# An antibody Fv against molybdopterin-guanine dinucleotide biosynthesis protein B

The starting design was an antibody Fv modelled against molybdopterin-guanine dinucleotide biosynthesis protein B from Euryarchaeota. All structures and binding effects described here came from computation, not experiment.

Target sequence: MKVIAVVGTKKTGKTTLVEALVRSLAKHGKVGTVKNMVDHPVDRGDTRRHFDAGADVVIGLGEARLLVRRDRGDLESALAELEREGMDYAVVEGFKNSSLFKIVMADIEVSNMVRRVRLPEVDEDLVAELAEMVRGMEDYKTAG

Starting design: VH: QVQLQESGPGLVKPSETLSLTCTVSGFSYTKYYDHWVRQAPGKGLEWLGVIDYDGRTSYNTPFTSRLTISVDTSKNQFSLKLSSVTAADTAVYYCARLSPSGRAHWGQGTLVTVSS VL: EIVLTQSPDFQSVTPKEKVTITCRASQSVHLVLHWYQQKPDQSPKLLIKVAFARASGIPSRFSGSGSGTDFTLTINSLEAEDAATYYCQQILSTPHTFGQGTKLEIK

Residues are numbered sequentially along each chain, and HC and LC mark the antibody's heavy and light chains.

The heavy chain sat on a charged surface. HC Asp52 and Asp54 formed salt bridges with target Arg118, HC Tyr33 and Tyr53 hydrogen-bonded to target Arg118 and Glu121, and HC Arg103 paired with target Asp125. The light chain covered a more hydrophobic patch, made of target Phe101, Met113, Val114, Met133 and Met137, while LC Lys49 paired with target Glu129.

## The heavy-chain loops

The first variant changed HC Tyr29 to Gly and HC Tyr53 to His. The former had grazed target Asp125, while the latter lay against its hydrogen-bond partners, target Arg118 and Glu121. Predicted affinity was lower than that of the parent, meaning the best design so far. The variant could not be placed reliably on the target. Histidine may have been too short to replace tyrosine, but either mutation could have been responsible.

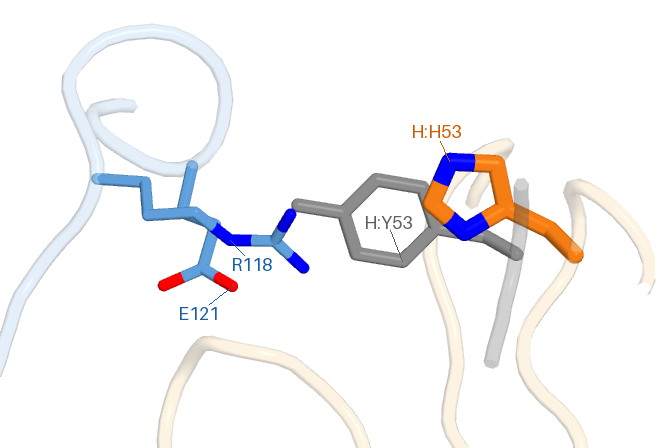
HC Tyr53 to His, overlaid on the parent's pose near target Arg118 and Glu121, with the old side chain gray, the new one orange and target residues blue. Throughout, dashed lines are the polar contacts of just the one model drawn; only those that persist from model to model count as bonds in the text.

In CDR-H3, mutating HC Gly102 to His added a side chain where the loop just brushed target Arg115. This variant underperformed in silico. Its binding geometry was uncertain, though the loop may have needed glycine's small size or backbone freedom.

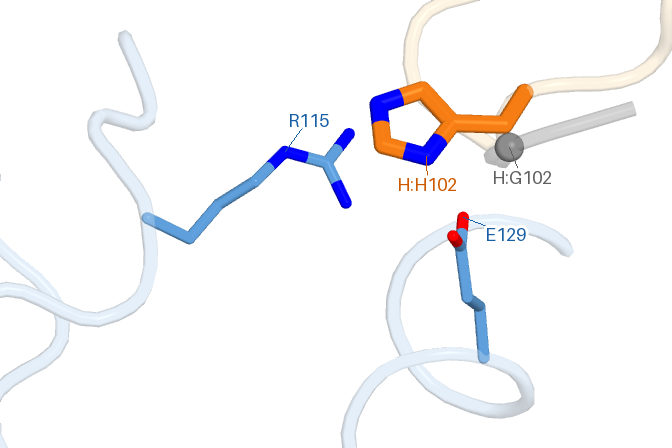
HC Gly102 to His, with target Arg115 and Glu129.

## CDR-L1 and CDR-H3 around target Val114 and Arg115

LC Val32 to Asn altered a CDR-L1 residue in marginal contact with target Met113 and Val114. The mutation was predicted to stabilize the complex, and the variant became the parent. The new amide hydrogen-bonded to the backbone of target Val114, probably satisfying a polar group that valine could not. LC His30 also gained contacts with target Val114 and the Met113 backbone, although LC Leu31 lost its packing with target Phe101, as did LC Phe52 with target Met137.

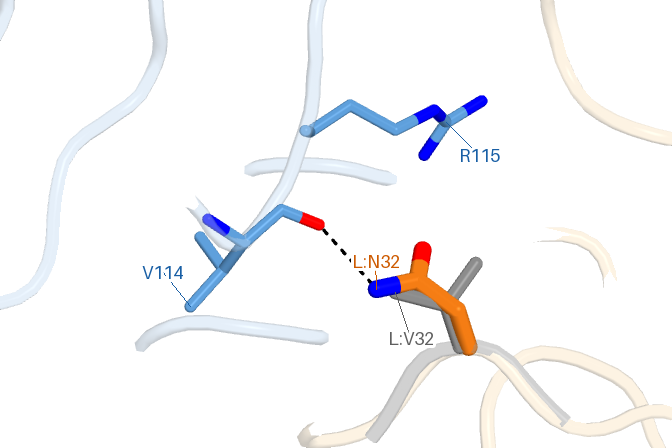
LC Val32 to Asn near target Val114 and Arg115, with the earlier binder overlaid on the new pose.

HC Pro100, which rested on target Glu121 and hydrogen-bonded through its backbone to target Arg115, was next changed to Arg. Predicted affinity fell sharply, and no dependable model of the complex emerged. Losing proline's rigidity may have disturbed CDR-H3, and a long cation may have fitted poorly near the target's arginines.

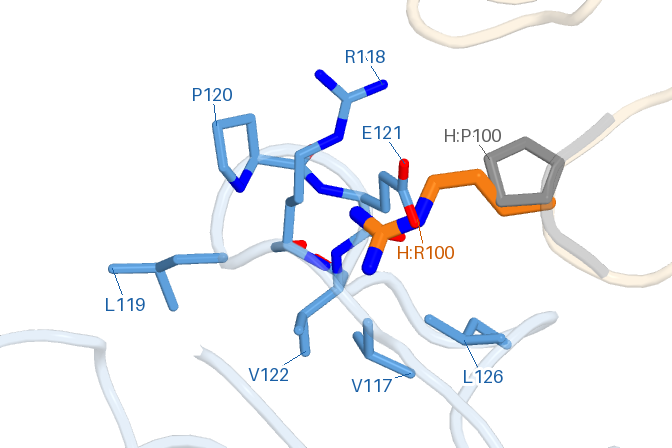
HC Pro100 to Arg, overlaid on the parent's pose beside target Val117 through Val122 and Leu126.

LC His30 to Val replaced a ring that by then touched target Phe101 and Val114 and hydrogen-bonded to the target Met113 backbone. The variant outperformed its parent in silico and was carried forward. Valine lay against target Phe101, Asn112 and Val114, and LC Asn32 gained packing with target Val114. A compact nonpolar side chain apparently suited this patch well enough to offset the lost hydrogen bond.

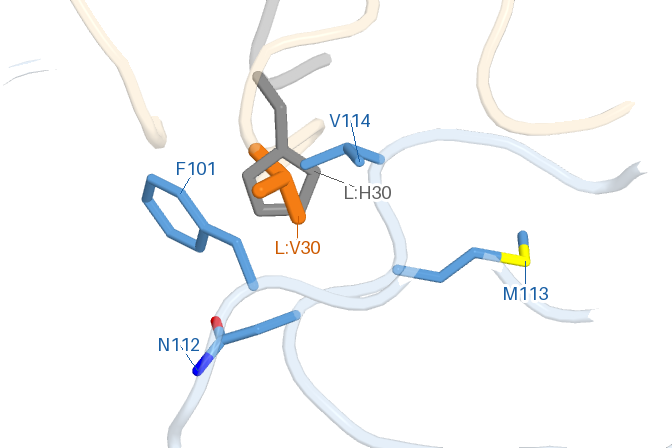
LC His30 to Val, with target Phe101, Asn112, Met113 and Val114.

The next variant combined HC Ser101 to Ile with LC Leu31 to Lys. The serine had leaned on target Asp125, and the leucine on target Phe101, Val114 and Met137. Together the mutations were predicted to destabilize the complex greatly, and its structure was left uncertain. Crowding in CDR-H3 and a charge on the hydrophobic patch were both plausible causes.

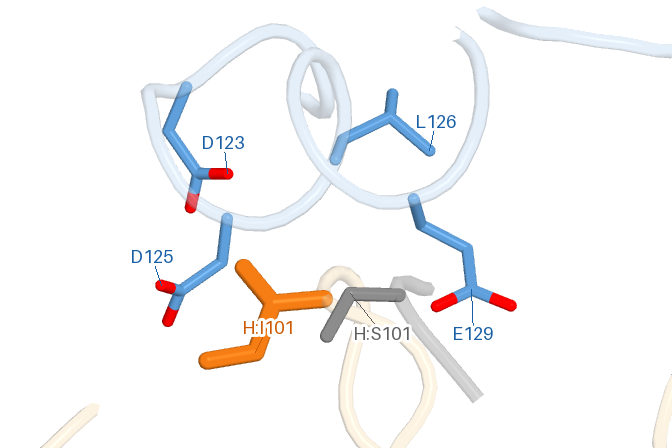
HC Ser101 to Ile, overlaid on the parent's pose near target Asp123, Asp125, Leu126 and Glu129.

## The heavy-chain tyrosines and the edge of CDR-L2

HC Tyr53 to Asp exchanged the ring that packed and hydrogen-bonded with target Arg118 and Glu121 for a short acid. Predicted affinity was far lower. Aspartate held no lasting contact with the target, although HC Lys31 now touched target Glu121. It probably lacked the reach, and it added negative charge near HC Asp52, HC Asp54 and target Glu121.

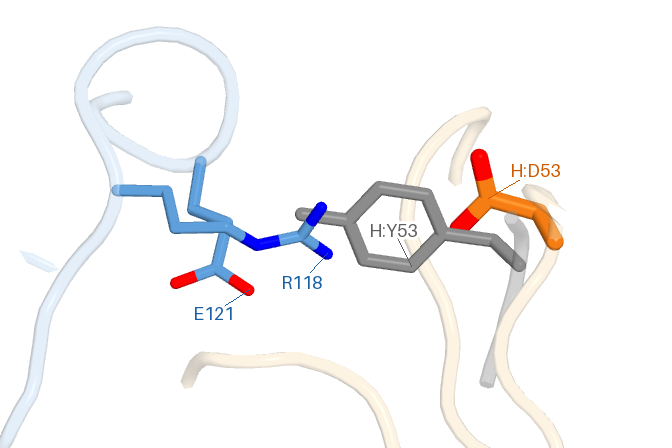
HC Tyr53 to Asp, with target Arg118 and Glu121.

In CDR-L2, LC Arg54 to Leu changed a residue that only skimmed target Glu132. Predicted affinity was essentially unchanged, so the parent was retained. Leucine found no consistent partner, suggesting that this position lay at the fringe of the interface.

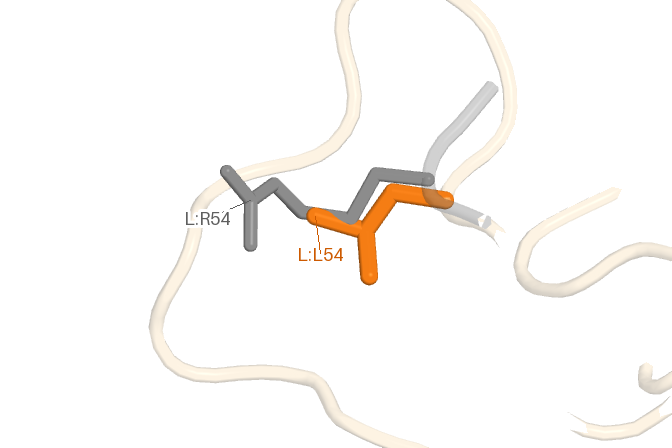
LC Arg54 to Leu, with no target residue near enough to show.

HC Tyr53 to Phe came together with LC Leu31 to Pro. The tyrosine had engaged target Arg118 and Glu121, while the leucine had covered target Phe101, Val114 and Met137. The pair underperformed by a wide margin in silico and gave no trustworthy binding geometry. Phenylalanine lacks the hydrogen-bonding hydroxyl, and proline may have distorted CDR-L1, but their effects could not be separated.

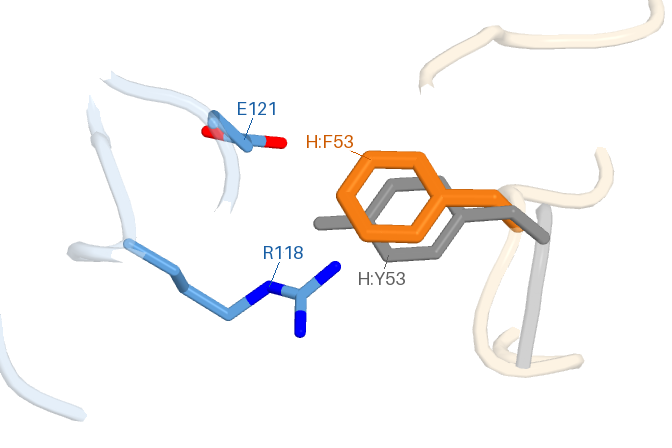
HC Tyr53 to Phe, with target Arg118 and Glu121.

HC Tyr33 to Arg replaced the CDR-H1 residue that hydrogen-bonded to target Arg118 and Glu121 and pressed against the latter. The mutation was predicted to destabilize the complex. Arginine formed a salt bridge with target Glu121 but no longer engaged target Arg118. Tyrosine's hydroxyl, which can both donate and accept hydrogen bonds, probably served these opposite charges better.

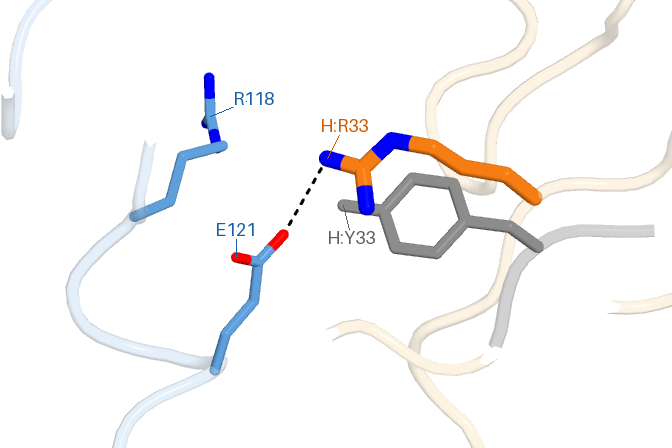
HC Tyr33 to Arg, with target Arg118 and Glu121.

## The light-chain loops and CDR-H3

LC Val30 to Ala was paired with LC Ala53 to Leu. The valine had contacted target Phe101, Asn112 and Val114, whereas the alanine scarcely reached target Glu132. Predicted affinity was much higher, and both mutations passed into the new parent. LC Ala30 still touched target Phe101 and Asn112, while LC Leu53 settled against target Glu132 and Met133. Added packing on that helix was a plausible source of the gain, though neither mutation was tested alone.

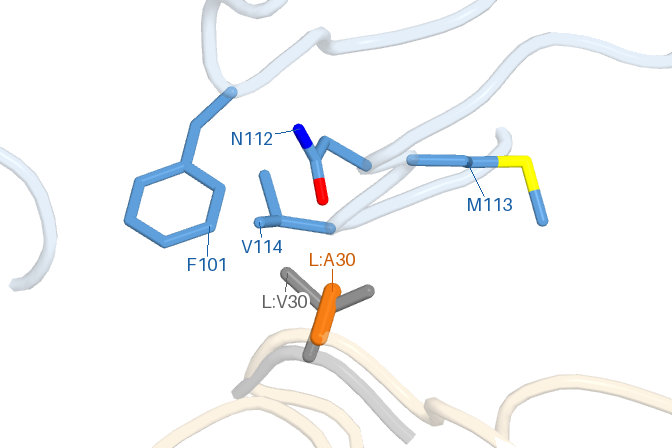
LC Val30 to Ala, with target Phe101, Asn112, Met113 and Val114.

Another variant changed HC Arg103 to Tyr and LC Leu92 to Met. The arginine had formed a salt bridge with target Asp125, and the CDR-L3 leucine had lain on target Met113. In silico, it underperformed heavily. Tyrosine made no stable contact, whereas methionine stayed on target Met113 and LC Val50 picked up target Met133. The lost salt bridge seemed the likelier cause, although methionine could have contributed.

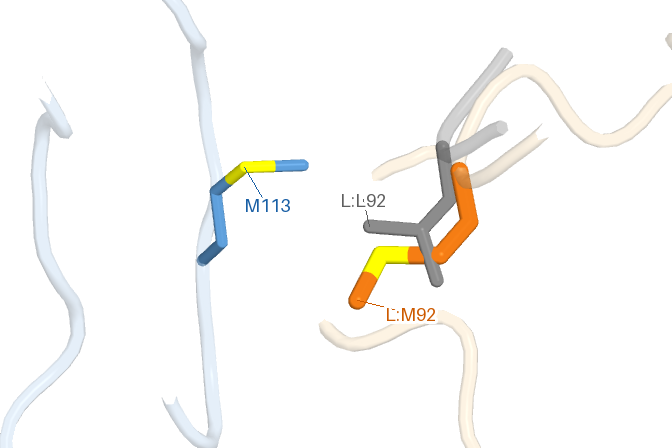
LC Leu92 to Met, with target Met113.

HC Pro100 to Glu revisited the proline that contacted target Arg115 and Glu121. A large destabilization of the complex was predicted. Glutamate formed a salt bridge with target Arg118 but sat close to the like-charged target Glu121, and the binder shifted. Despite new contacts from HC Tyr29, Ser99 and Ser101, the hydrogen bonds of HC Tyr33 to the target were lost. As with arginine here, added charge and the loss of proline's shape may both have mattered.

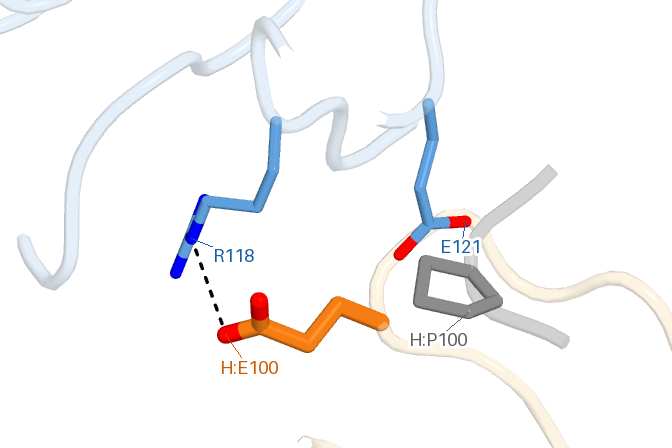
HC Pro100 to Glu near target Arg118 and Glu121, with the parent overlaid on the new pose.

HC Ser101 to Gly was combined with LC Leu53 to Tyr. The serine had touched target Asp125, and the leucine target Glu132 and Met133. Predicted affinity dropped steeply. Glycine made only glancing contacts, while tyrosine lay on target Glu129 and Glu132, leaving target Met133 to other residues, now including LC Val50. LC Lys49 lost its packing with target Glu129. A looser CDR-H3, an oversized ring, or both could have explained the result.

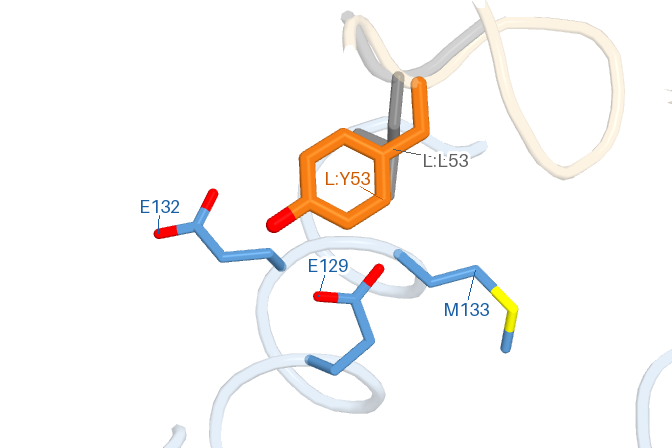
LC Leu53 to Tyr, with target Glu129, Glu132 and Met133.

## The whole interface

The best design carried LC His30 to Ala, LC Val32 to Asn and LC Ala53 to Leu, with the heavy chain unchanged. It far outperformed the starting design in silico, and its interface was modelled with confidence.

Final design: VH: QVQLQESGPGLVKPSETLSLTCTVSGFSYTKYYDHWVRQAPGKGLEWLGVIDYDGRTSYNTPFTSRLTISVDTSKNQFSLKLSSVTAADTAVYYCARLSPSGRAHWGQGTLVTVSS VL: EIVLTQSPDFQSVTPKEKVTITCRASQSVALNLHWYQQKPDQSPKLLIKVAFLRASGIPSRFSGSGSGTDFTLTINSLEAEDAATYYCQQILSTPHTFGQGTKLEIK

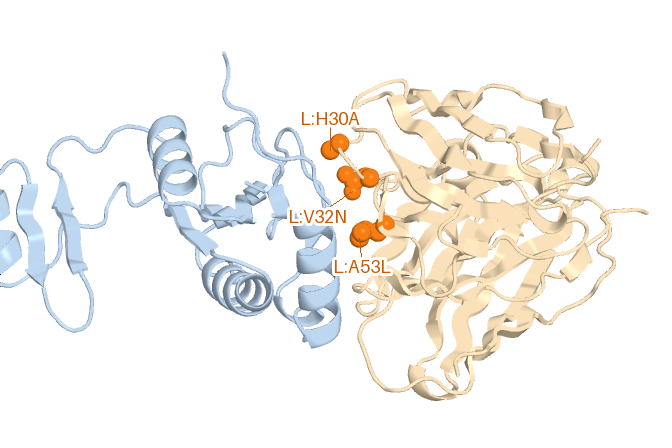
The final complex, with the target pale blue, the binder pale orange and side chains that differ from the start as orange spheres.

On the charged surface, the predictions favored keeping HC Tyr33 and Tyr53 across target Arg118 and Glu121, alongside the untested HC Asp52 and Asp54. In CDR-H3 they favored HC Pro100 and Gly102 and, on the evidence of paired mutations, HC Ser101 and Arg103 against target Asp125.

On the light chain, they favored a small nonpolar residue at LC 30, leucine at LC 31, an amide at LC 32 and leucine at LC 53 against target Glu132 and Met133. The amide reached the target backbone, at Met113 in the final model, and support for both leucines came only from paired mutations.

The predictions argued against charged replacements for HC Tyr33, Tyr53 or Pro100, even where a new salt bridge formed. They favored instead preserving the heavy chain's polar network while fitting the light chain to the neighboring target loop and helix.